# Side-chain swaps in a minibinder for a DUF2383 protein

The target was the DUF2383 domain-containing protein from Christiangramia forsetii.

Target sequence: MQNTNQLQTIELLKELYSRNCDDAIFYRNNSMVMKRILFKVFFERLGAQKASYCNGLKILILDRINSEEFYFNHVKPEEPNKLFINLYRKSILRECNRREKIALSSYCDLLKINTDQDIKHILVTHKKEIQSILKEMRIMGVDKYSV

Starting minibinder sequence: MSERDEDEEDAKEALKLLRKLIRETDDDEEIESGMNFVEEMLEEFDAPPSFREEYERIVEEYYARRRR

In silico complex, binder last:
């Protein structure tokens, strides 16, 4: 009889891994678009953070399934005509806020499941850092879509 | 100013800029890319129907011009 809780946990970890990989790409690609150096540096730091999360989650998953057959899908949206650049920058900041809120919710949902202590430790660590990022975003005004 | 009010102002600006793009640009691929950007913005904002109607009017006028 398969361990349904363990299989559910692995699938949710794969989904969380995929989300973090997509977010890493989003922040890395859009850091170059930001006008203000404060936002450029913030996105670069977030990109590195999400990439680190991907690596940690990958290790947890591979330790349990002993398989290398999984991947993430990445799609880069086209940069619009420069006439729209200020609106595009606003949309990127709005998307940043949306992604971090969804990420926090995803970690919270997974933490409701009874999991191994090593999984729980990593998830709690990531969750706390995302909470800190959301606070930092409010201080910086990212949640106000300033140009 | 509420988040919804800012979204509506951004939607108005996007439609204005789309008309400007169509007026000032001869590259159909660039115009179509701009139309996609504006459509995605209107969907993300859940913009009032009047904004979607204006967008559709702009697009119809562009393709009518292009057919000639």

Nothing here rests on binding measurements; every structure and outcome is a prediction.

## 1. Leucine in place of Glu30

The first variant put leucine in place of Glu30, in the binder's second helix, and was predicted to bind far worse than the starting design, its parent sequence. The glutamate had rested against target Asn81 and formed a hydrogen bond with it. A leucine side chain cannot make that bond, which may explain why the variant could not be placed reliably on the target.

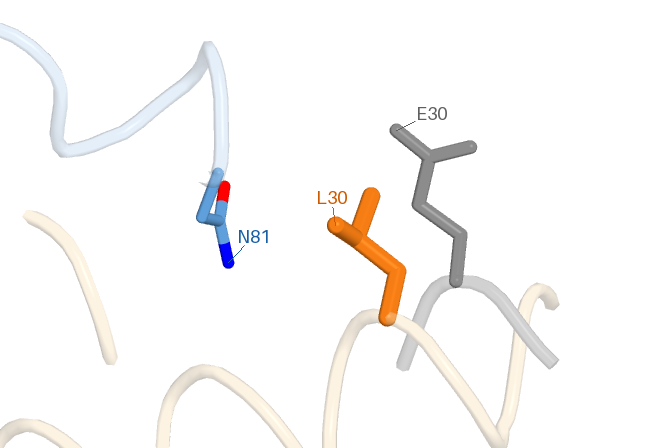
Leucine (orange) in place of binder Glu30 (gray), with target Asn81 (blue). Throughout, dashed lines are the polar contacts of just the one model drawn; the description keeps to bonds found in a majority of the models.

## 2. Valine in place of Leu21

With valine in place of Leu21, in the binder's first helix, predicted affinity was far lower. Leucine had nestled against target Asn81, Leu83 and Phe84, all loop residues, whereas the variant had no convincing bound arrangement. Valine is also hydrophobic but is shorter and branches nearer the backbone, so the loop seemed sensitive to shape.

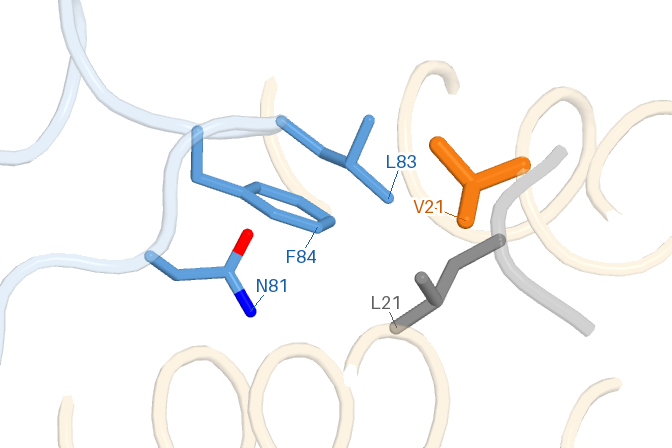
Valine in place of binder Leu21, with target Asn81, Leu83 and Phe84.

## 3. Lysine in place of Ala14

Lysine in place of Ala14, in the first helix, was computed to be strongly unfavorable. The alanine had only grazed target Phe84 and Leu87, and no dependable complex emerged after the swap. A long, charged side chain was probably hard to accommodate so close to these hydrophobic residues.

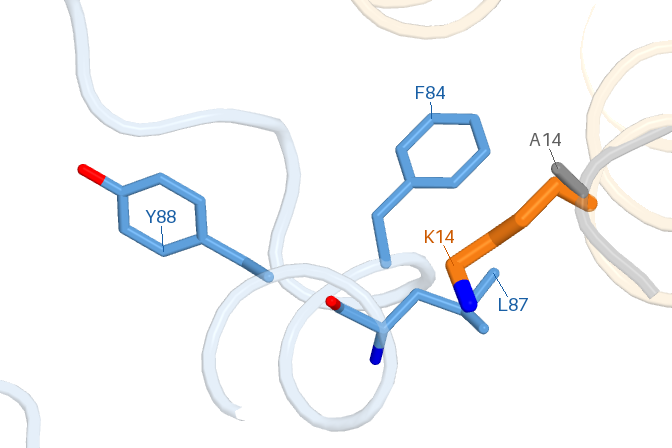
Lysine in place of binder Ala14, with the variant overlaid on the parent's pose beside target Phe84, Leu87 and Tyr88.

## 4. Glycine in place of Leu21

The variant with glycine in place of Leu21 greatly underperformed the parent sequence in silico. Its position on the target was uncertain. Glycine leaves no side chain to meet target Asn81, Leu83 and Phe84, and it tends to destabilize helices; either effect could have contributed.

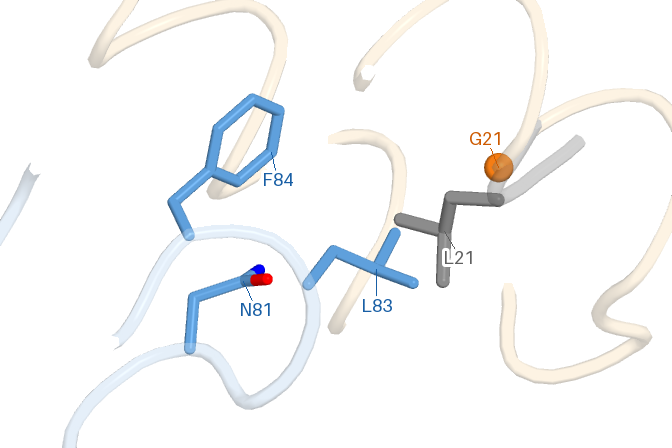
Glycine in place of binder Leu21, with target Asn81, Leu83 and Phe84.

## 5. Asparagine in place of Met41

Asparagine in place of Met41, in the second helix, left predicted affinity essentially unchanged. Methionine had lain against target Leu87, while the shorter, polar asparagine only brushed target Arg94. The methionine contact thus appeared dispensable, perhaps because binder Asp10 and Phe37 also covered Leu87. The swap was not kept.

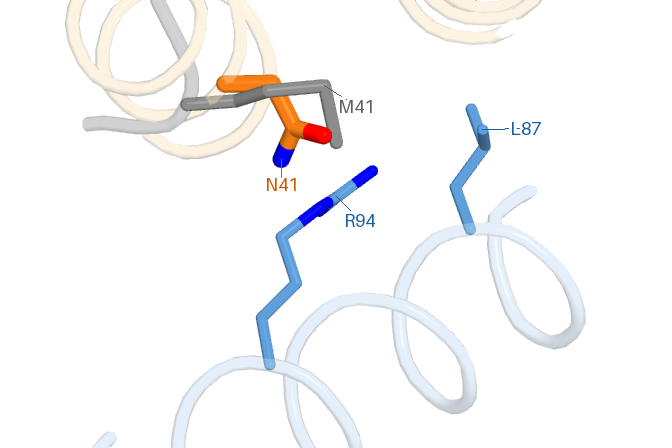
Asparagine in place of binder Met41, with target Leu87 and Arg94.

## 6. Tryptophan in place of Leu21

With tryptophan in place of Leu21, the binder was predicted to bind far worse. Leucine's fit against target Asn81, Leu83 and Phe84 gave way to a poorly defined complex. Tryptophan offers more hydrophobic surface, but its broad, rigid rings presumably did not match the space that leucine had filled.

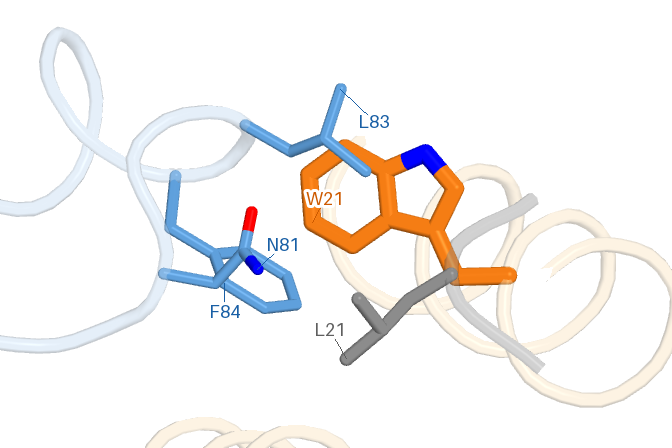
Tryptophan in place of binder Leu21, with the variant overlaid on the parent's pose beside target Asn81, Leu83 and Phe84.

## 7. Asparagine in place of Asp7

With asparagine in place of Asp7, in the first helix, predicted affinity was higher. Aspartate had formed a salt bridge with target Arg94, whereas the neutral amide made only glancing contact with it. That lost bridge does not explain the gain, although removing a charge from a very acidic stretch of the binder may have eased repulsion within the helix. This variant became the parent sequence.

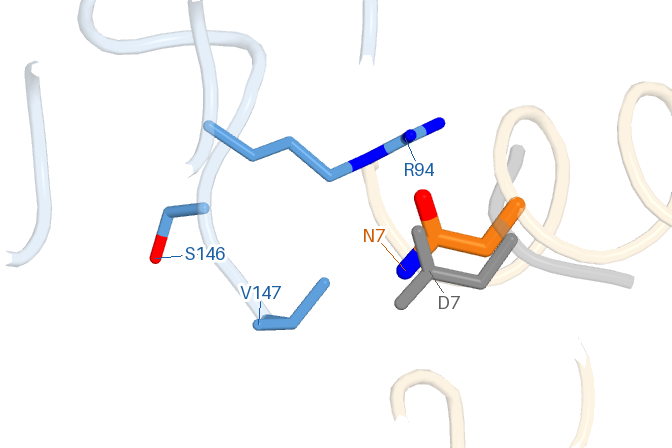
Asparagine in place of binder Asp7, with target Arg94, Ser146 and Val147.

## 8. Methionine in place of Glu44

Methionine in place of Glu44, in the second helix, was computed to be highly unfavorable. In the new parent sequence, the glutamate had leaned on target Val147; with methionine, no trustworthy binding mode was found. Methionine could in principle pack against valine too, so the loss may reflect a need for negative charge near target Arg94.

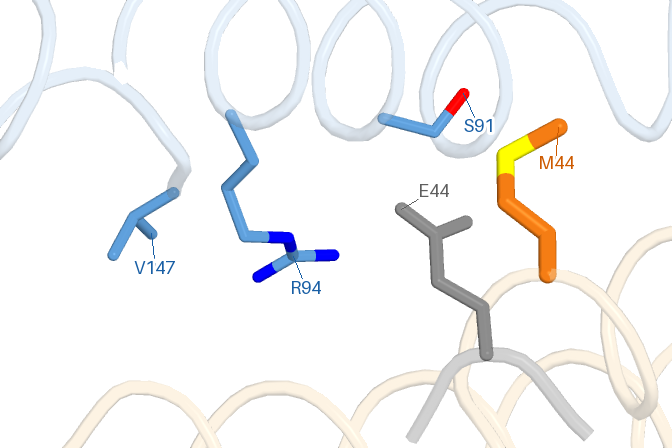
Methionine in place of binder Glu44, with target Ser91, Arg94 and Val147.

## 9. Tyrosine in place of Glu6

Tyrosine in place of Glu6, in the first helix, underperformed by a wide margin in silico. Glutamate had formed a salt bridge with target Lys90. The variant sat differently on the target, with its tyrosine against target Lys82 and Leu83. The aromatic ring may have encouraged this other arrangement at the expense of the original interface.

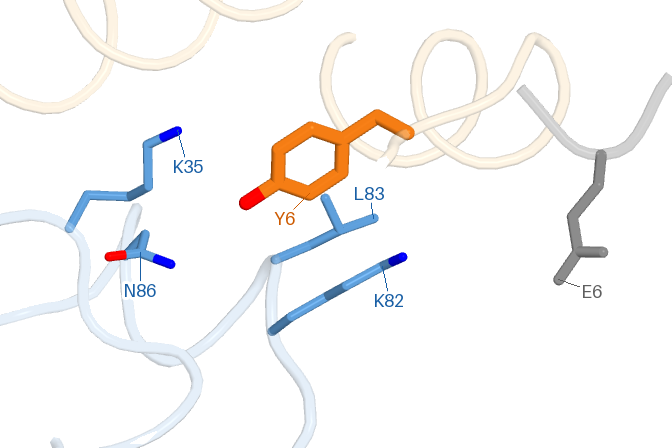
Tyrosine in place of binder Glu6, with the parent overlaid on the variant's pose beside target Lys35, Lys82, Leu83 and Asn86.

## 10. Histidine in place of Glu6

The variant with histidine in place of Glu6 was predicted to bind about as well as the parent sequence, which was retained. Histidine gave up the salt bridge to target Lys90 and merely skimmed target Lys144. The bridge therefore seemed to matter little, suggesting that the preceding variant had suffered from the tyrosine itself.

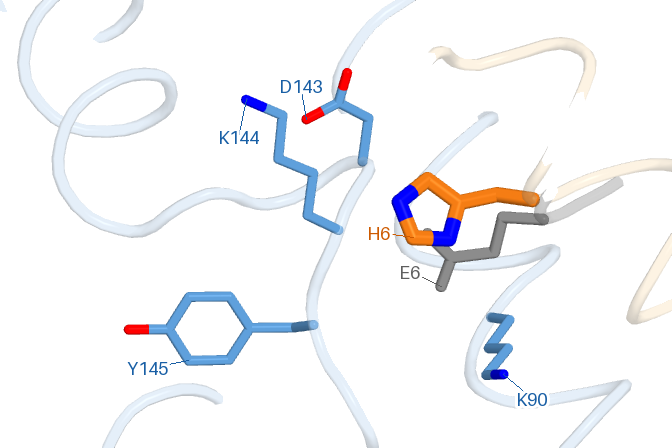
Histidine in place of binder Glu6, with target Lys90, Asp143, Lys144 and Tyr145.

## 11. Serine in place of Leu21

Predicted affinity was much lower with serine in place of Leu21. No clear docking arrangement remained. Being small and polar, serine probably could not replace leucine's packing against target Asn81, Leu83 and Phe84.

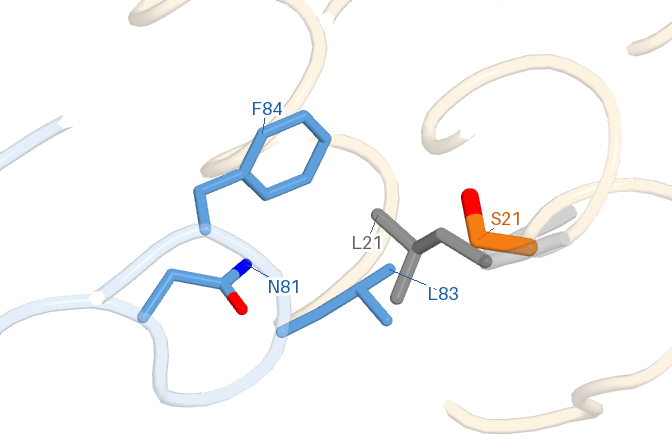
Serine in place of binder Leu21, with target Asn81, Leu83 and Phe84.

## 12. Glutamine in place of Leu18

Glutamine in place of Leu18, in the first helix, gave a variant predicted to bind far worse. Leucine had made only light contact with target Phe84 in the parent sequence, yet the variant could not be positioned with any certainty. So faint a contact hardly accounts for the loss. Leucine may also have helped hold the binder's helices together, a role less suited to a polar amide.

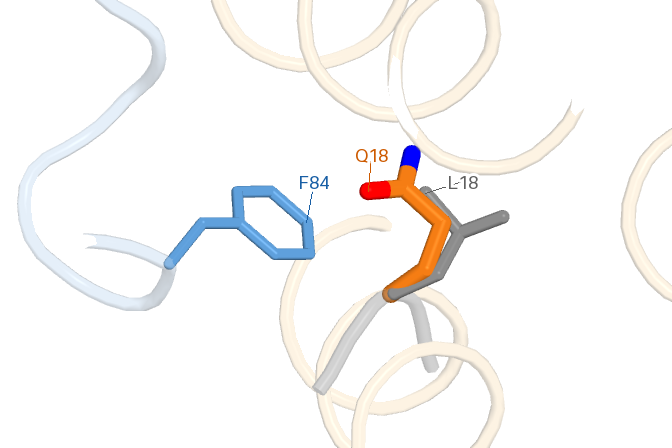
Glutamine in place of binder Leu18, with the variant overlaid on the parent's pose beside target Phe84.

## 13. Asparagine in place of Asp10

Asparagine in place of Asp10, in the first helix, was computed to be strongly unfavorable. Aspartate had packed against target Leu87 and Lys90 and formed salt bridges with Lys90 and Arg94. Asparagine stayed against Leu87 but offered only a hydrogen bond to Lys90 in exchange for those bridges.

Other contacts shifted too. Binder Asn7 gained a hydrogen bond to target Arg94, and binder Glu44 another to target Ser91. Binder Met41 moved from target Leu87 to Ser91, and binder Leu21 lost its packing against target Asn81. The new contacts apparently could not make up for the missing charge pairing, although the same chemical swap had been favorable at position 7.

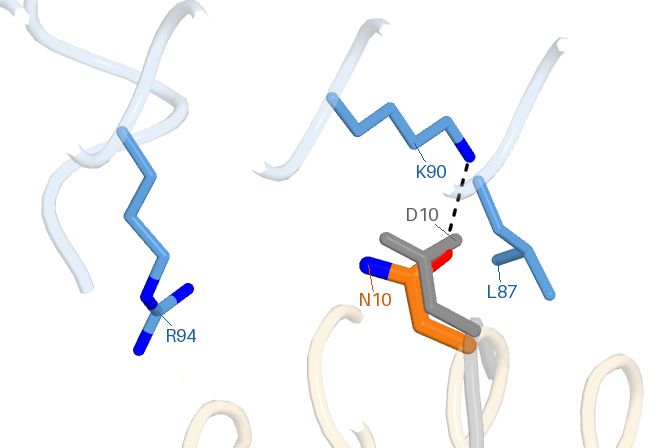
Asparagine in place of binder Asp10, with target Leu87, Lys90 and Arg94.

## 14. Arginine in place of Leu21

With arginine in place of Leu21, the variant severely underperformed in silico. How it would sit on the target was unresolved. Arginine's long, charged side chain was probably a poor match for the largely nonpolar surface that leucine had covered on target Asn81, Leu83 and Phe84.

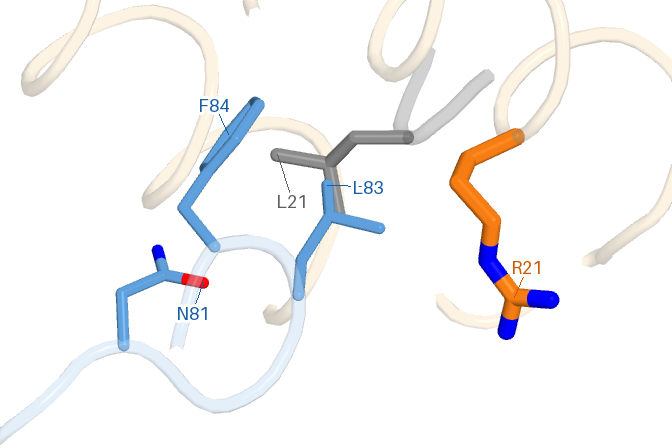
Arginine in place of binder Leu21, with target Asn81, Leu83 and Phe84.

## 15. Phenylalanine in place of Leu21

Phenylalanine in place of Leu21 sharply lowered predicted affinity. Although hydrophobic like leucine, it yielded no reliable fit against target Asn81, Leu83 and Phe84. Together with the valine and tryptophan results, this suggested that the site depended on leucine's particular length and branching.

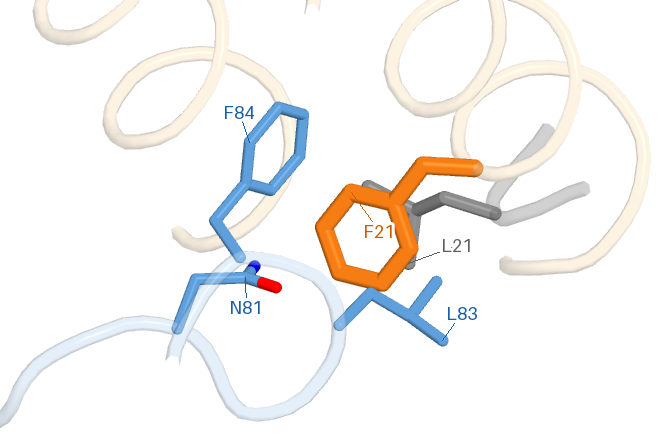
Phenylalanine in place of binder Leu21, with target Asn81, Leu83 and Phe84.

## 16. Glutamine in place of Glu3

Glutamine in place of Glu3, in the first helix, outperformed the parent sequence in silico. Glutamate had rested on target Ser146 and hydrogen-bonded to the backbone of target Val147. Glutamine kept the packing and bonded to the backbone of Ser146 instead, as binder Asn7 now also did. Meanwhile, target Arg94 changed its salt-bridge partner from binder Asp10 to binder Glu44.

An amide can both donate and accept hydrogen bonds, which may suit this stretch of target backbone, though the rearranged contacts could also have contributed. The swap was kept.

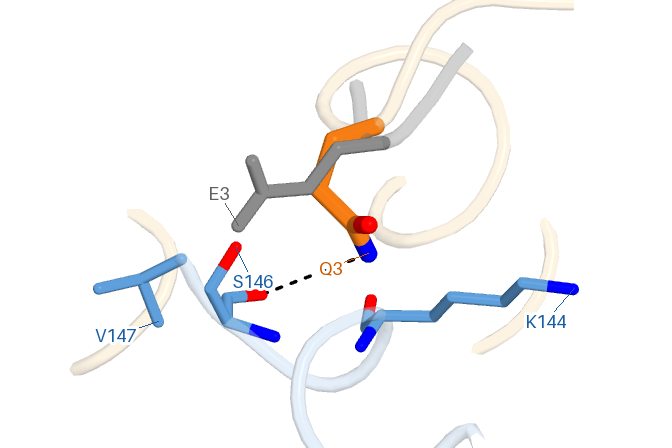
Glutamine in place of binder Glu3, with target Lys144, Ser146 and Val147.

## The resulting design and the target's preferences

The best design carried glutamine in place of Glu3 and asparagine in place of Asp7. It was predicted to bind far better than the starting design, and its interface was modelled with confidence.

Final sequence: MSQRDENEEDAKEALKLLRKLIRETDDDEEIESGMNFVEEMLEEFDAPPSFREEYERIVEEYYARRRR

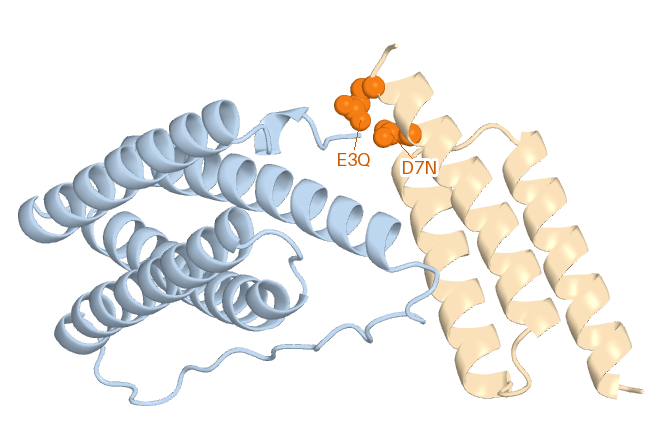
The whole final complex, with the target in pale blue, the binder in pale orange and the changed side chains, Gln3 and Asn7, as orange spheres.

The predictions favored a hydrophobic binder face over target Leu83, Phe84 and Leu87. Binder Leu17, Leu18, Leu21, Phe37 and Val38 gathered around Phe84, with Phe37 also reaching target Pro80, Leu87 and Tyr88. Of these binder residues, only Leu18 and Leu21 were varied. Leucine was strongly preferred to glutamine at position 18, and to every smaller, aromatic or charged replacement tried at position 21. Nearby, a small alanine suited binder position 14 far better than lysine, while position 41 tolerated asparagine.

Around this face, the predictions favored specifically placed polar groups. Acidic side chains were preferred at binder positions 10, 30 and 44, which in the final complex met target Lys90, Asn81 and Arg94, respectively. Neutral amides were preferred at binder positions 3 and 7, where they bonded to the backbone of target Ser146. The changes to avoid, by these predictions, were reshaping binder Leu21, adding charge or polarity beside target Phe84, placing tyrosine at binder position 6, and removing the acids at binder positions 10, 30 and 44.